User: My target is a bacterial dienelactone hydrolase family protein: MDNAVAVGYCFGGAAVLELAHSGASLRGIVSVHGGLETPAGQDYQQTQANLLIQHGSADQAVSLGQFAALIAELESAGIKHEATSYSGAPHAFSVFGSDNYRADADAKAWQRFTEFLGEVTRG

My starting design is a 68-residue minibinder: MKKILKRIKKFLKKNGIKDSELFIEKDGILVIVFEKNFLFIWEIKSKKELKSFEKFIKKFKKKFPFNQ

Here is the predicted structure of the unmutated complex.
Amino acid sequence: MDNAVAVGYCFGGAAVLELAHSGASLRGIVSVHGGLETPAGQDYQQTQANLLIQHGSADQAVSLGQFAALIAELESAGIKHEATSYSGAPHAFSVFGSDNYRADADAKAWQRFTEFLGEVTRG
Amino acid sequence: MKKILKRIKKFLKKNGIKDSELFIEKDGILVIVFEKNFLFIWEIKSKKELKSFEKFIKKFKKKFPFNQ
Repeated sequence: MDNAVAVGYCFGGAAVLELAHSGASLRGIVSVHGGLETPAGQDYQQTQANLLIQHGSADQAVSLGQFAALIAELESAGIKHEATSYSGAPHAFSVFGSDNYRADADAKAWQRFTEFLGEVTRG
Repeated sequence: MKKILKRIKKFLKKNGIKDSELFIEKDGILVIVFEKNFLFIWEIKSKKELKSFEKFIKKFKKKFPFNQ
């Protein structure tokens, strides 16, 4: 578990952030177009993992305001993170075959995800 | 939901995934996969999402073989 990464998509993206709140012993946590709101009574004070947040700028369910608020929350807690919002990408931009699929954003997100995995699991 | 669940189980077995949990929810199936040092959490609410999950696993296996 200690040399491990969790990744979640959509609801799974919100679920893996709850692992961060719990202080799970993980090297990395990746949330892809997931819910970003921090539930009442939770924070990132116990977080051990490096976070990778991948967001769609056109997401109508998870706003850019929520994205910015998460980044501020992580910075305030001193949590190492990387966050990207992909232009034109809606919620669920990685779901192949759907009207929301965006091949460019999906490819960029995948490439960064695999690079991030190598970085946090090194050594 | 029964058809999607059966297909997920078959796919995971075919791809050598031994540690997984499947939870039936109101609107879909929550899939948790534990392989080596990776934890994947997906919710599958449609055939399109199922196909996307399958593509993700195949792509991931190519880059990071599970038997390593």

How does it sit on the target?

Expert: All structures and outcomes here come from computational prediction, and real binding may differ. The binder's third strand pairs with a target strand, with binder Asn37, Leu39 and Ile41 making backbone hydrogen bonds to target Val5, Val7 and Tyr9. The binder's second helix runs from the target's Ser94–Ser98 loop to the helical face bearing target Trp110, Phe113, Thr114 and Leu117.

User: What does F40Q/S52M do to binding strength?

Expert: Predicted binding strength decreases. In the parent sequence, binder Phe40 rests on target Val7, while binder Ser52 hydrogen-bonds to the backbone of target Ser94 and Phe96. The candidate has no reliable placement, so blaming glutamine's polarity or the missing serine hydroxyl is only inference. Neither swap is kept.

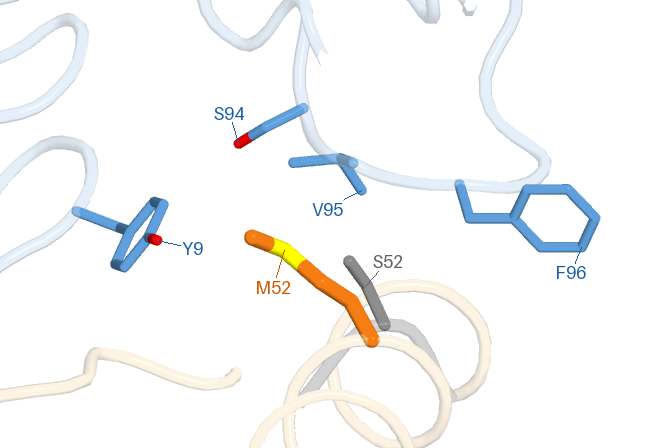
S52M beside target Tyr9, Ser94, Val95 and Phe96, with the old side chain gray, the new one orange and target residues blue. Here and below, any dashes link polar atoms that lie close in one sampled model; the discussion ignores those that don't recur across predictions.

User: Is I41V/E43D/S52Q/K59R stronger, weaker or unchanged?

Expert: Much weaker, by prediction, so the parent sequence stays. Binder Ile41 normally fits against target Gly12, Ala15 and Val16, with binder Glu43 on target Phe11 and binder Lys59 on target Trp110. Shortening the first two while replacing Ser52 may loosen several contacts, but no dependable complex emerges.

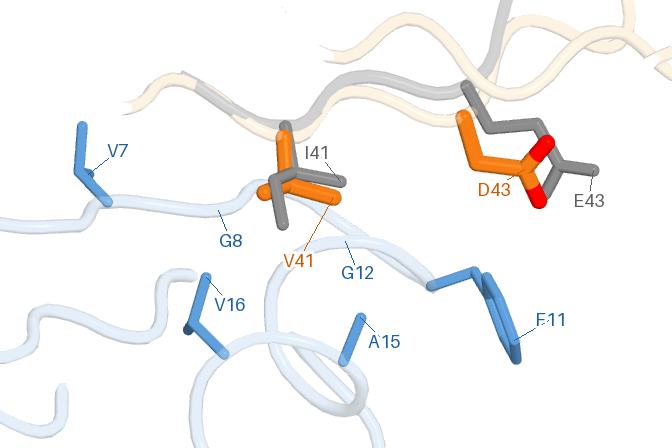
I41V/E43D with target Val7, Gly8, Phe11, Gly12, Ala15 and Val16.

User: Does I41N/K59W gain affinity?

Expert: No, predicted affinity falls sharply, and the candidate is dropped. Its position is uncertain, but asparagine would bring a polar amide into a nonpolar patch, and tryptophan might crowd target Trp110.

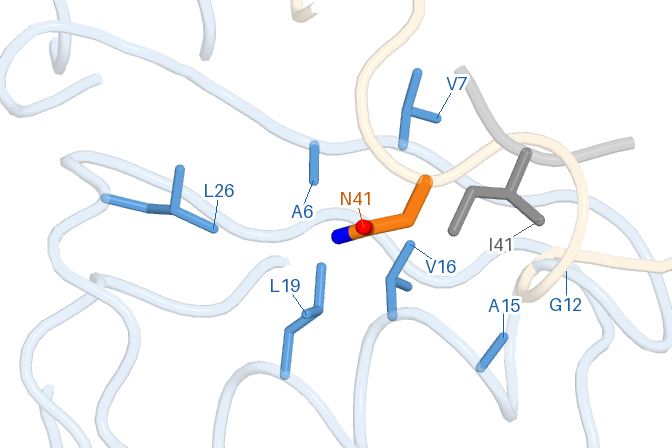
I41N, laid onto the parent's pose, with target Ala6, Val7, Gly12, Ala15, Val16, Leu19 and Leu26.

User: How does L5I/I41S affect binding?

Expert: Binding is expected to weaken, so neither swap stays. Binder Leu5 has no lasting target contact, making the small, polar serine at 41 the likelier cause, though the candidate cannot be placed reliably.

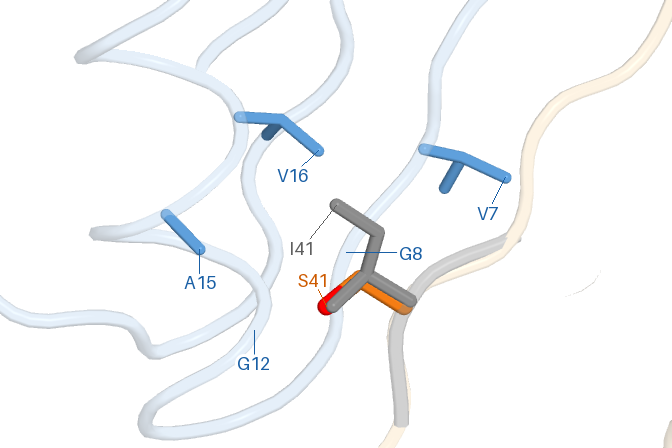
I41S with target Val7, Gly8, Gly12, Ala15 and Val16.

User: Would you class N37F/I41T/S52F/F64W as stronger, weaker or the same?

Expert: Far weaker in the prediction, and it is discarded. The swaps remove side chains that hydrogen-bond to the target at 37 and 52, add polarity at 41, and enlarge binder Phe64, which lies against target Thr114 and Leu117. With no trustworthy structure, their effects cannot be separated.

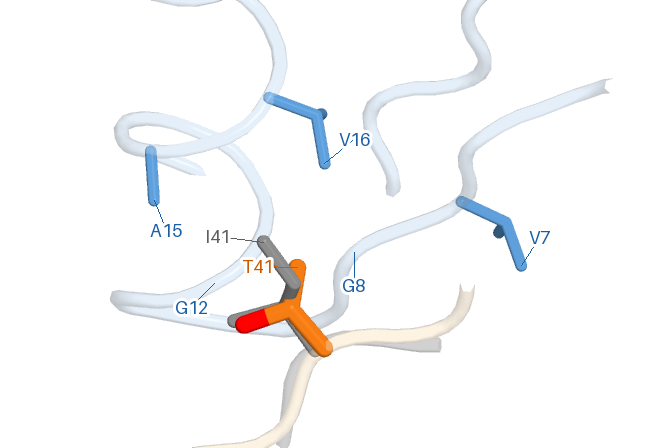
I41T with target Val7, Gly8, Gly12, Ala15 and Val16.

User: Does K48H/F64H improve affinity?

Expert: No, predicted affinity is about the same, and the parent sequence stands. Binder His48 touches target Gly97 and Ser98 just as lysine does. Binder His64 keeps target Leu117 but loses Thr114, with no evident net cost.

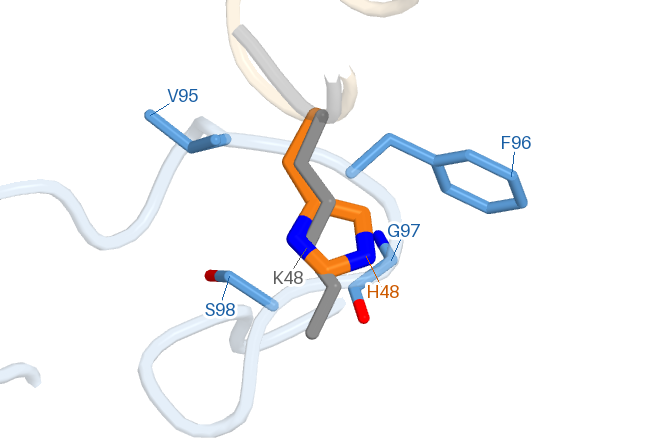
K48H with target Val95, Phe96, Gly97 and Ser98.

User: What is the impact of K48N/K55R?

Expert: Predicted binding strength increases, and this becomes the parent sequence. Binder Asn48 gives up target Ser98 but gains a hydrogen bond to the Gly97 backbone. Binder Arg55 stays on target Phe96 and adds a salt bridge to target Asp106. A short amide suits exposed loop backbone, and arginine pairs well with a carboxylate, so either could contribute.

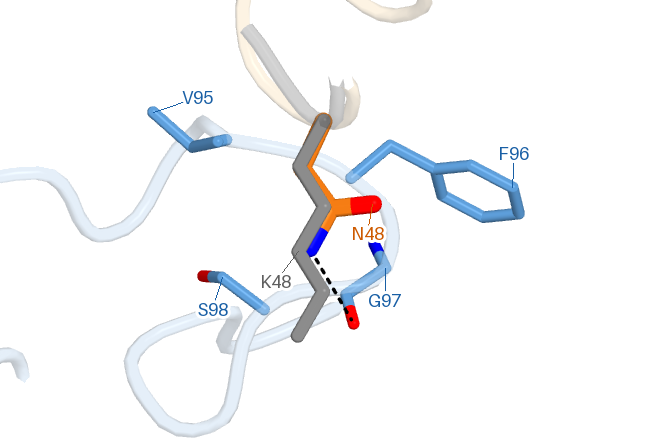
K48N with target Val95, Phe96, Gly97 and Ser98.

User: Where does N48H/F64L fall: stronger, weaker or unchanged?

Expert: Weaker, as modelled, so it is set aside. Binder His48 regains target Ser98 but forfeits the Gly97 hydrogen bond, and binder Leu64 keeps target Leu117 without reaching Thr114. Elsewhere, binder Phe38 picks up target Val5, while binder Phe60 loses target Trp110. The losses plausibly outweigh the gains.

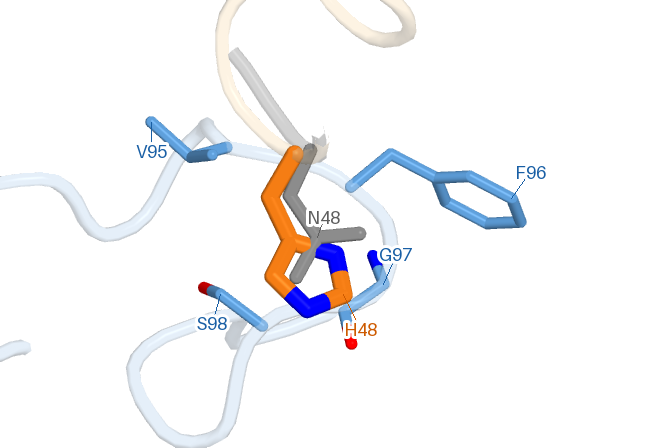
N48H with target Val95, Phe96, Gly97 and Ser98.

User: Is F38S/F64L a gain in affinity?

Expert: No, computed affinity drops greatly, and the parent sequence remains. Binder Phe38 and Phe64 both lean on target Leu117. Removing both rings may uncover that hydrophobic spot, although the candidate's arrangement is unresolved.

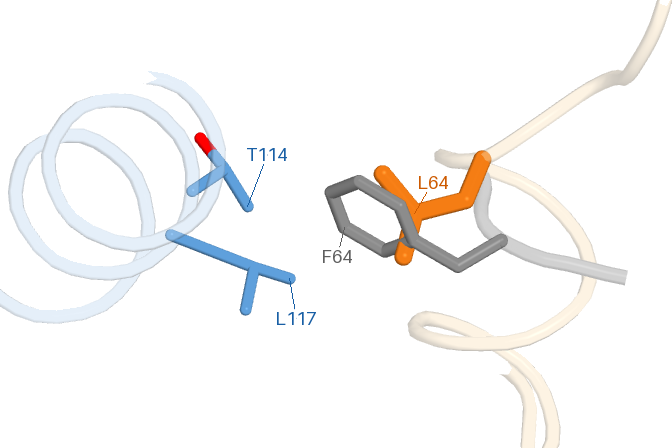
F64L with target Thr114 and Leu117.

User: How does N37R/F40I change binding strength?

Expert: It is predicted to increase, and both swaps carry forward. Binder Arg37 keeps the backbone pairing with target Val5 and still touches Asn3 and Ala4, but loses the hydrogen bond to Asn3. Binder Ile40 still covers target Val7, while binder Phe38 slips off target Leu117. These contacts don't explain the gain, though isoleucine's preference for strands may help.

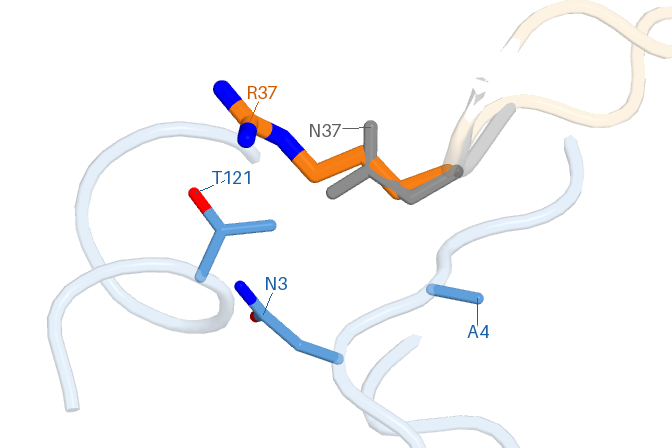
N37R with target Asn3, Ala4 and Thr121.

User: Is L30I/S52R a stronger binder, a weaker one or neither?

Expert: A much weaker one is predicted, and it is not kept. In the parent sequence, binder Leu30 touches target Phe11, and binder Ser52 hydrogen-bonds to the backbone of target Phe96. Arginine may be too large to sit so near that loop, but there is no convincing bound structure to check.

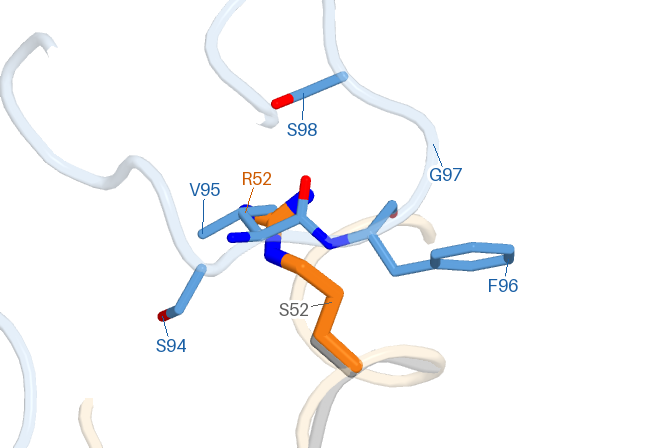
S52R, laid onto the parent's pose, with target Ser94, Val95, Phe96, Gly97 and Ser98.

User: Does I40Y/N48G raise affinity?

Expert: No, expected affinity is far lower, leaving the parent sequence in place. Tyrosine would put a bulkier, more polar group by target Val7, while glycine removes the side chain touching target Gly97 and may destabilize the binder's helix. Both explanations are tentative, as the binder finds no clear position.

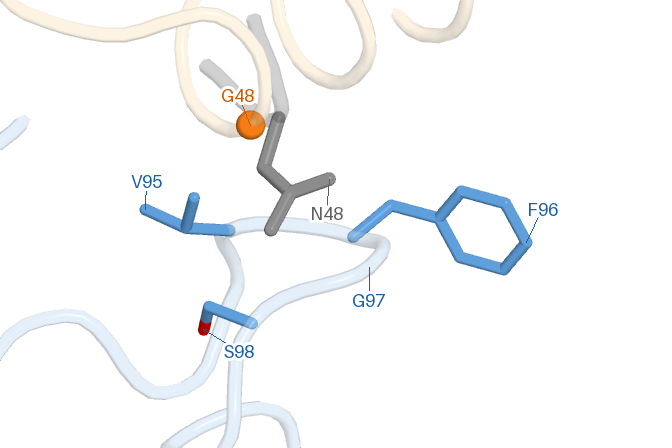
N48G with target Val95, Phe96, Gly97 and Ser98.

User: What effect does L30I/F60L have?

Expert: Modelled binding strengthens, making this the parent sequence. Binder Ile30 keeps target Phe11. Binder Leu60 holds target Trp110 and Phe113 but releases Leu117, which binder Phe38 touches again. The smaller leucine may let its neighbours settle, though neither swap is tested alone. The result also points to S52R as the likelier problem in L30I/S52R.

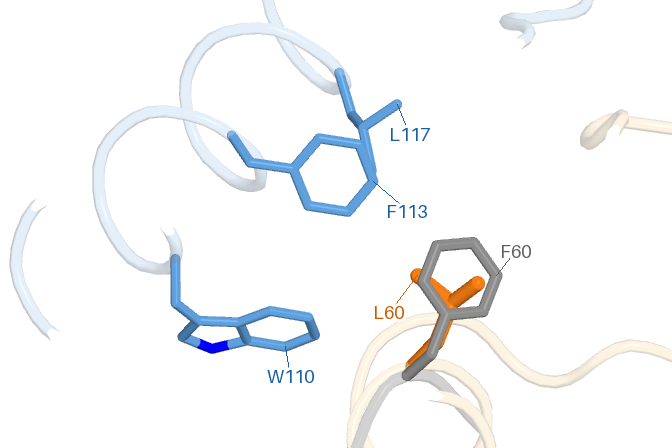
F60L with target Trp110, Phe113 and Leu117.

User: How would you sort F23I/Q68N: stronger, weaker or no change?

Expert: Essentially no change in predicted binding, and the swaps are left behind. Binder position 23, in the first strand, and position 68, at the chain's end, make no persistent target contact before or after.

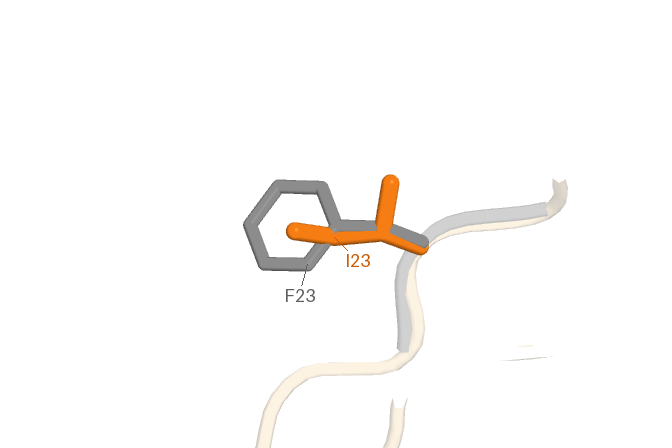
F23I, with no target residue near enough to draw.

User: Does I41V/K59V increase affinity?

Expert: No, it greatly reduces predicted affinity and is dropped. Binder Val41 keeps the backbone bonds to target Val7 and Tyr9 and touches Gly12 and Val16, but no longer reaches Ala15. Binder Val59 still meets target Trp110. A gap left by one missing carbon could matter, as could valine's poor fit to a helix at 59.

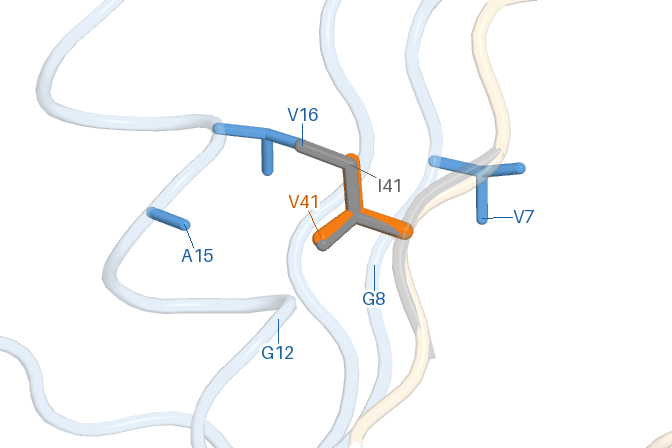
I41V with target Val7, Gly8, Gly12, Ala15 and Val16.

User: What happens to binding with R37K/I41V/E43Y/L60F?

Expert: Computed binding strength decreases steeply, so the parent sequence holds. Binder Lys37 lacks the hydrogen bond that Arg37 now makes to the backbone of target Gly123, and binder Val41 again misses target Ala15. Binder Tyr43 keeps target Phe11, and binder Phe60 regains target Leu117. The repeated loss casts suspicion on I41V without isolating it.

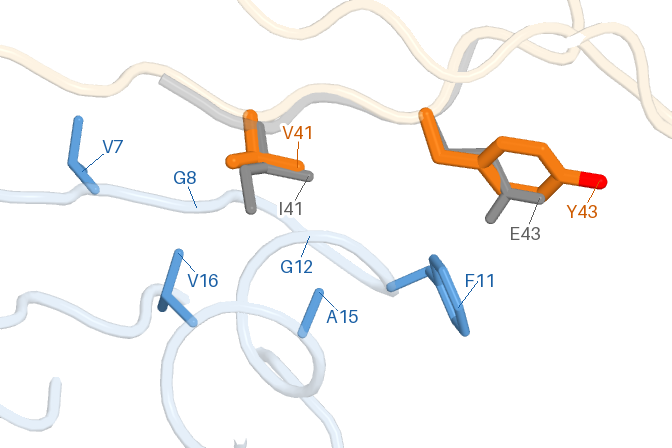
I41V/E43Y with target Val7, Gly8, Phe11, Gly12, Ala15 and Val16.

User: Is S20A/K51I/K63L/F64Y stronger, weaker or unchanged?

Expert: Stronger, by prediction, and all four swaps are kept. Binder position 20 still has no stable target contact, while binder Ile51 now just grazes target Phe96. Binder Leu63 takes over lysine's contact with target Thr114, and binder Tyr64 keeps target Leu117 but leaves Thr114. Replacing lysines with nonpolar residues may suit this surface, but the contacts alone don't explain the gain.

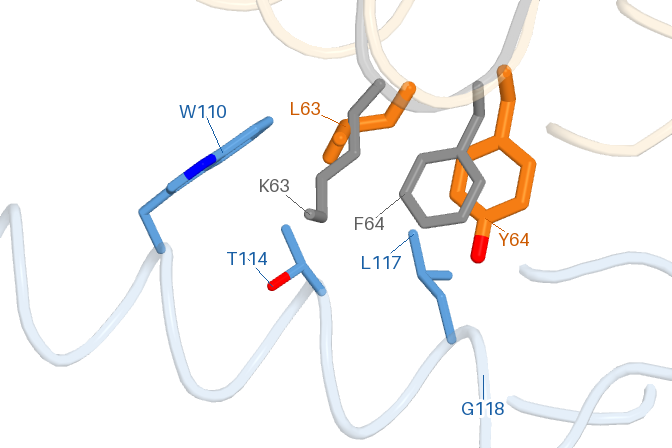
K63L/F64Y with target Trp110, Thr114, Leu117 and Gly118.

User: Which design is best overall?

Expert: That candidate, which is predicted to bind far better than the start, with a confidently modelled interface. It carries S20A/L30I/N37R/F40I/K48N/K51I/K55R/F60L/K63L/F64Y.

Its sequence is: MKKILKRIKKFLKKNGIKDAELFIEKDGIIVIVFEKRFLIIWEIKSKNELISFERFIKKLKKLYPFNQ

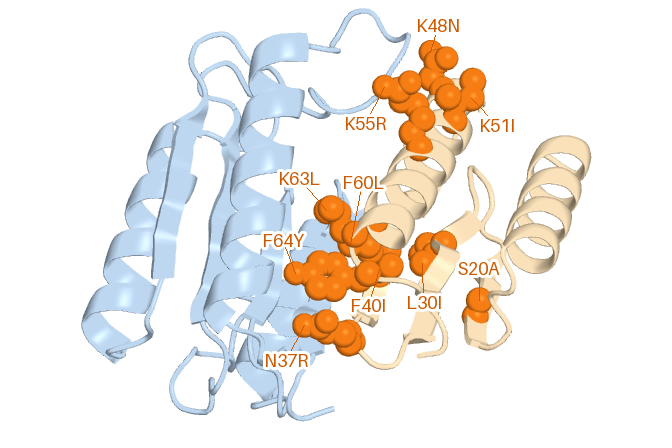
The final complex, with the target pale blue, the binder pale orange and side chains that differ from the start as orange spheres.

User: What does this target want from a binder?

Expert: The predictions favor a paired strand beside a helix with a nonpolar face. Binder positions 37, 39 and 41 supply the backbone pairing, with isoleucine at 41 reaching target Ala15. Binder Ile30 and Glu43 meet target Phe11, and binder Trp42 meets target Tyr9. Binder Phe38, Phe56, Leu60, Leu63 and Tyr64 provide aromatic and aliphatic cover for the target helix from Trp110 to Leu117.

At the target's Phe96–Gly97 backbone, they favor small hydrogen-bonding side chains, binder Ser52 and Asn48. Binder Arg55 rests on target Phe96, although its salt bridge is absent from the final model.

They argue against shorter or polar residues at binder position 41, larger ones at 52, and removing the rings at 38 and 64 together. Every candidate combines swaps, so these preferences remain inferences.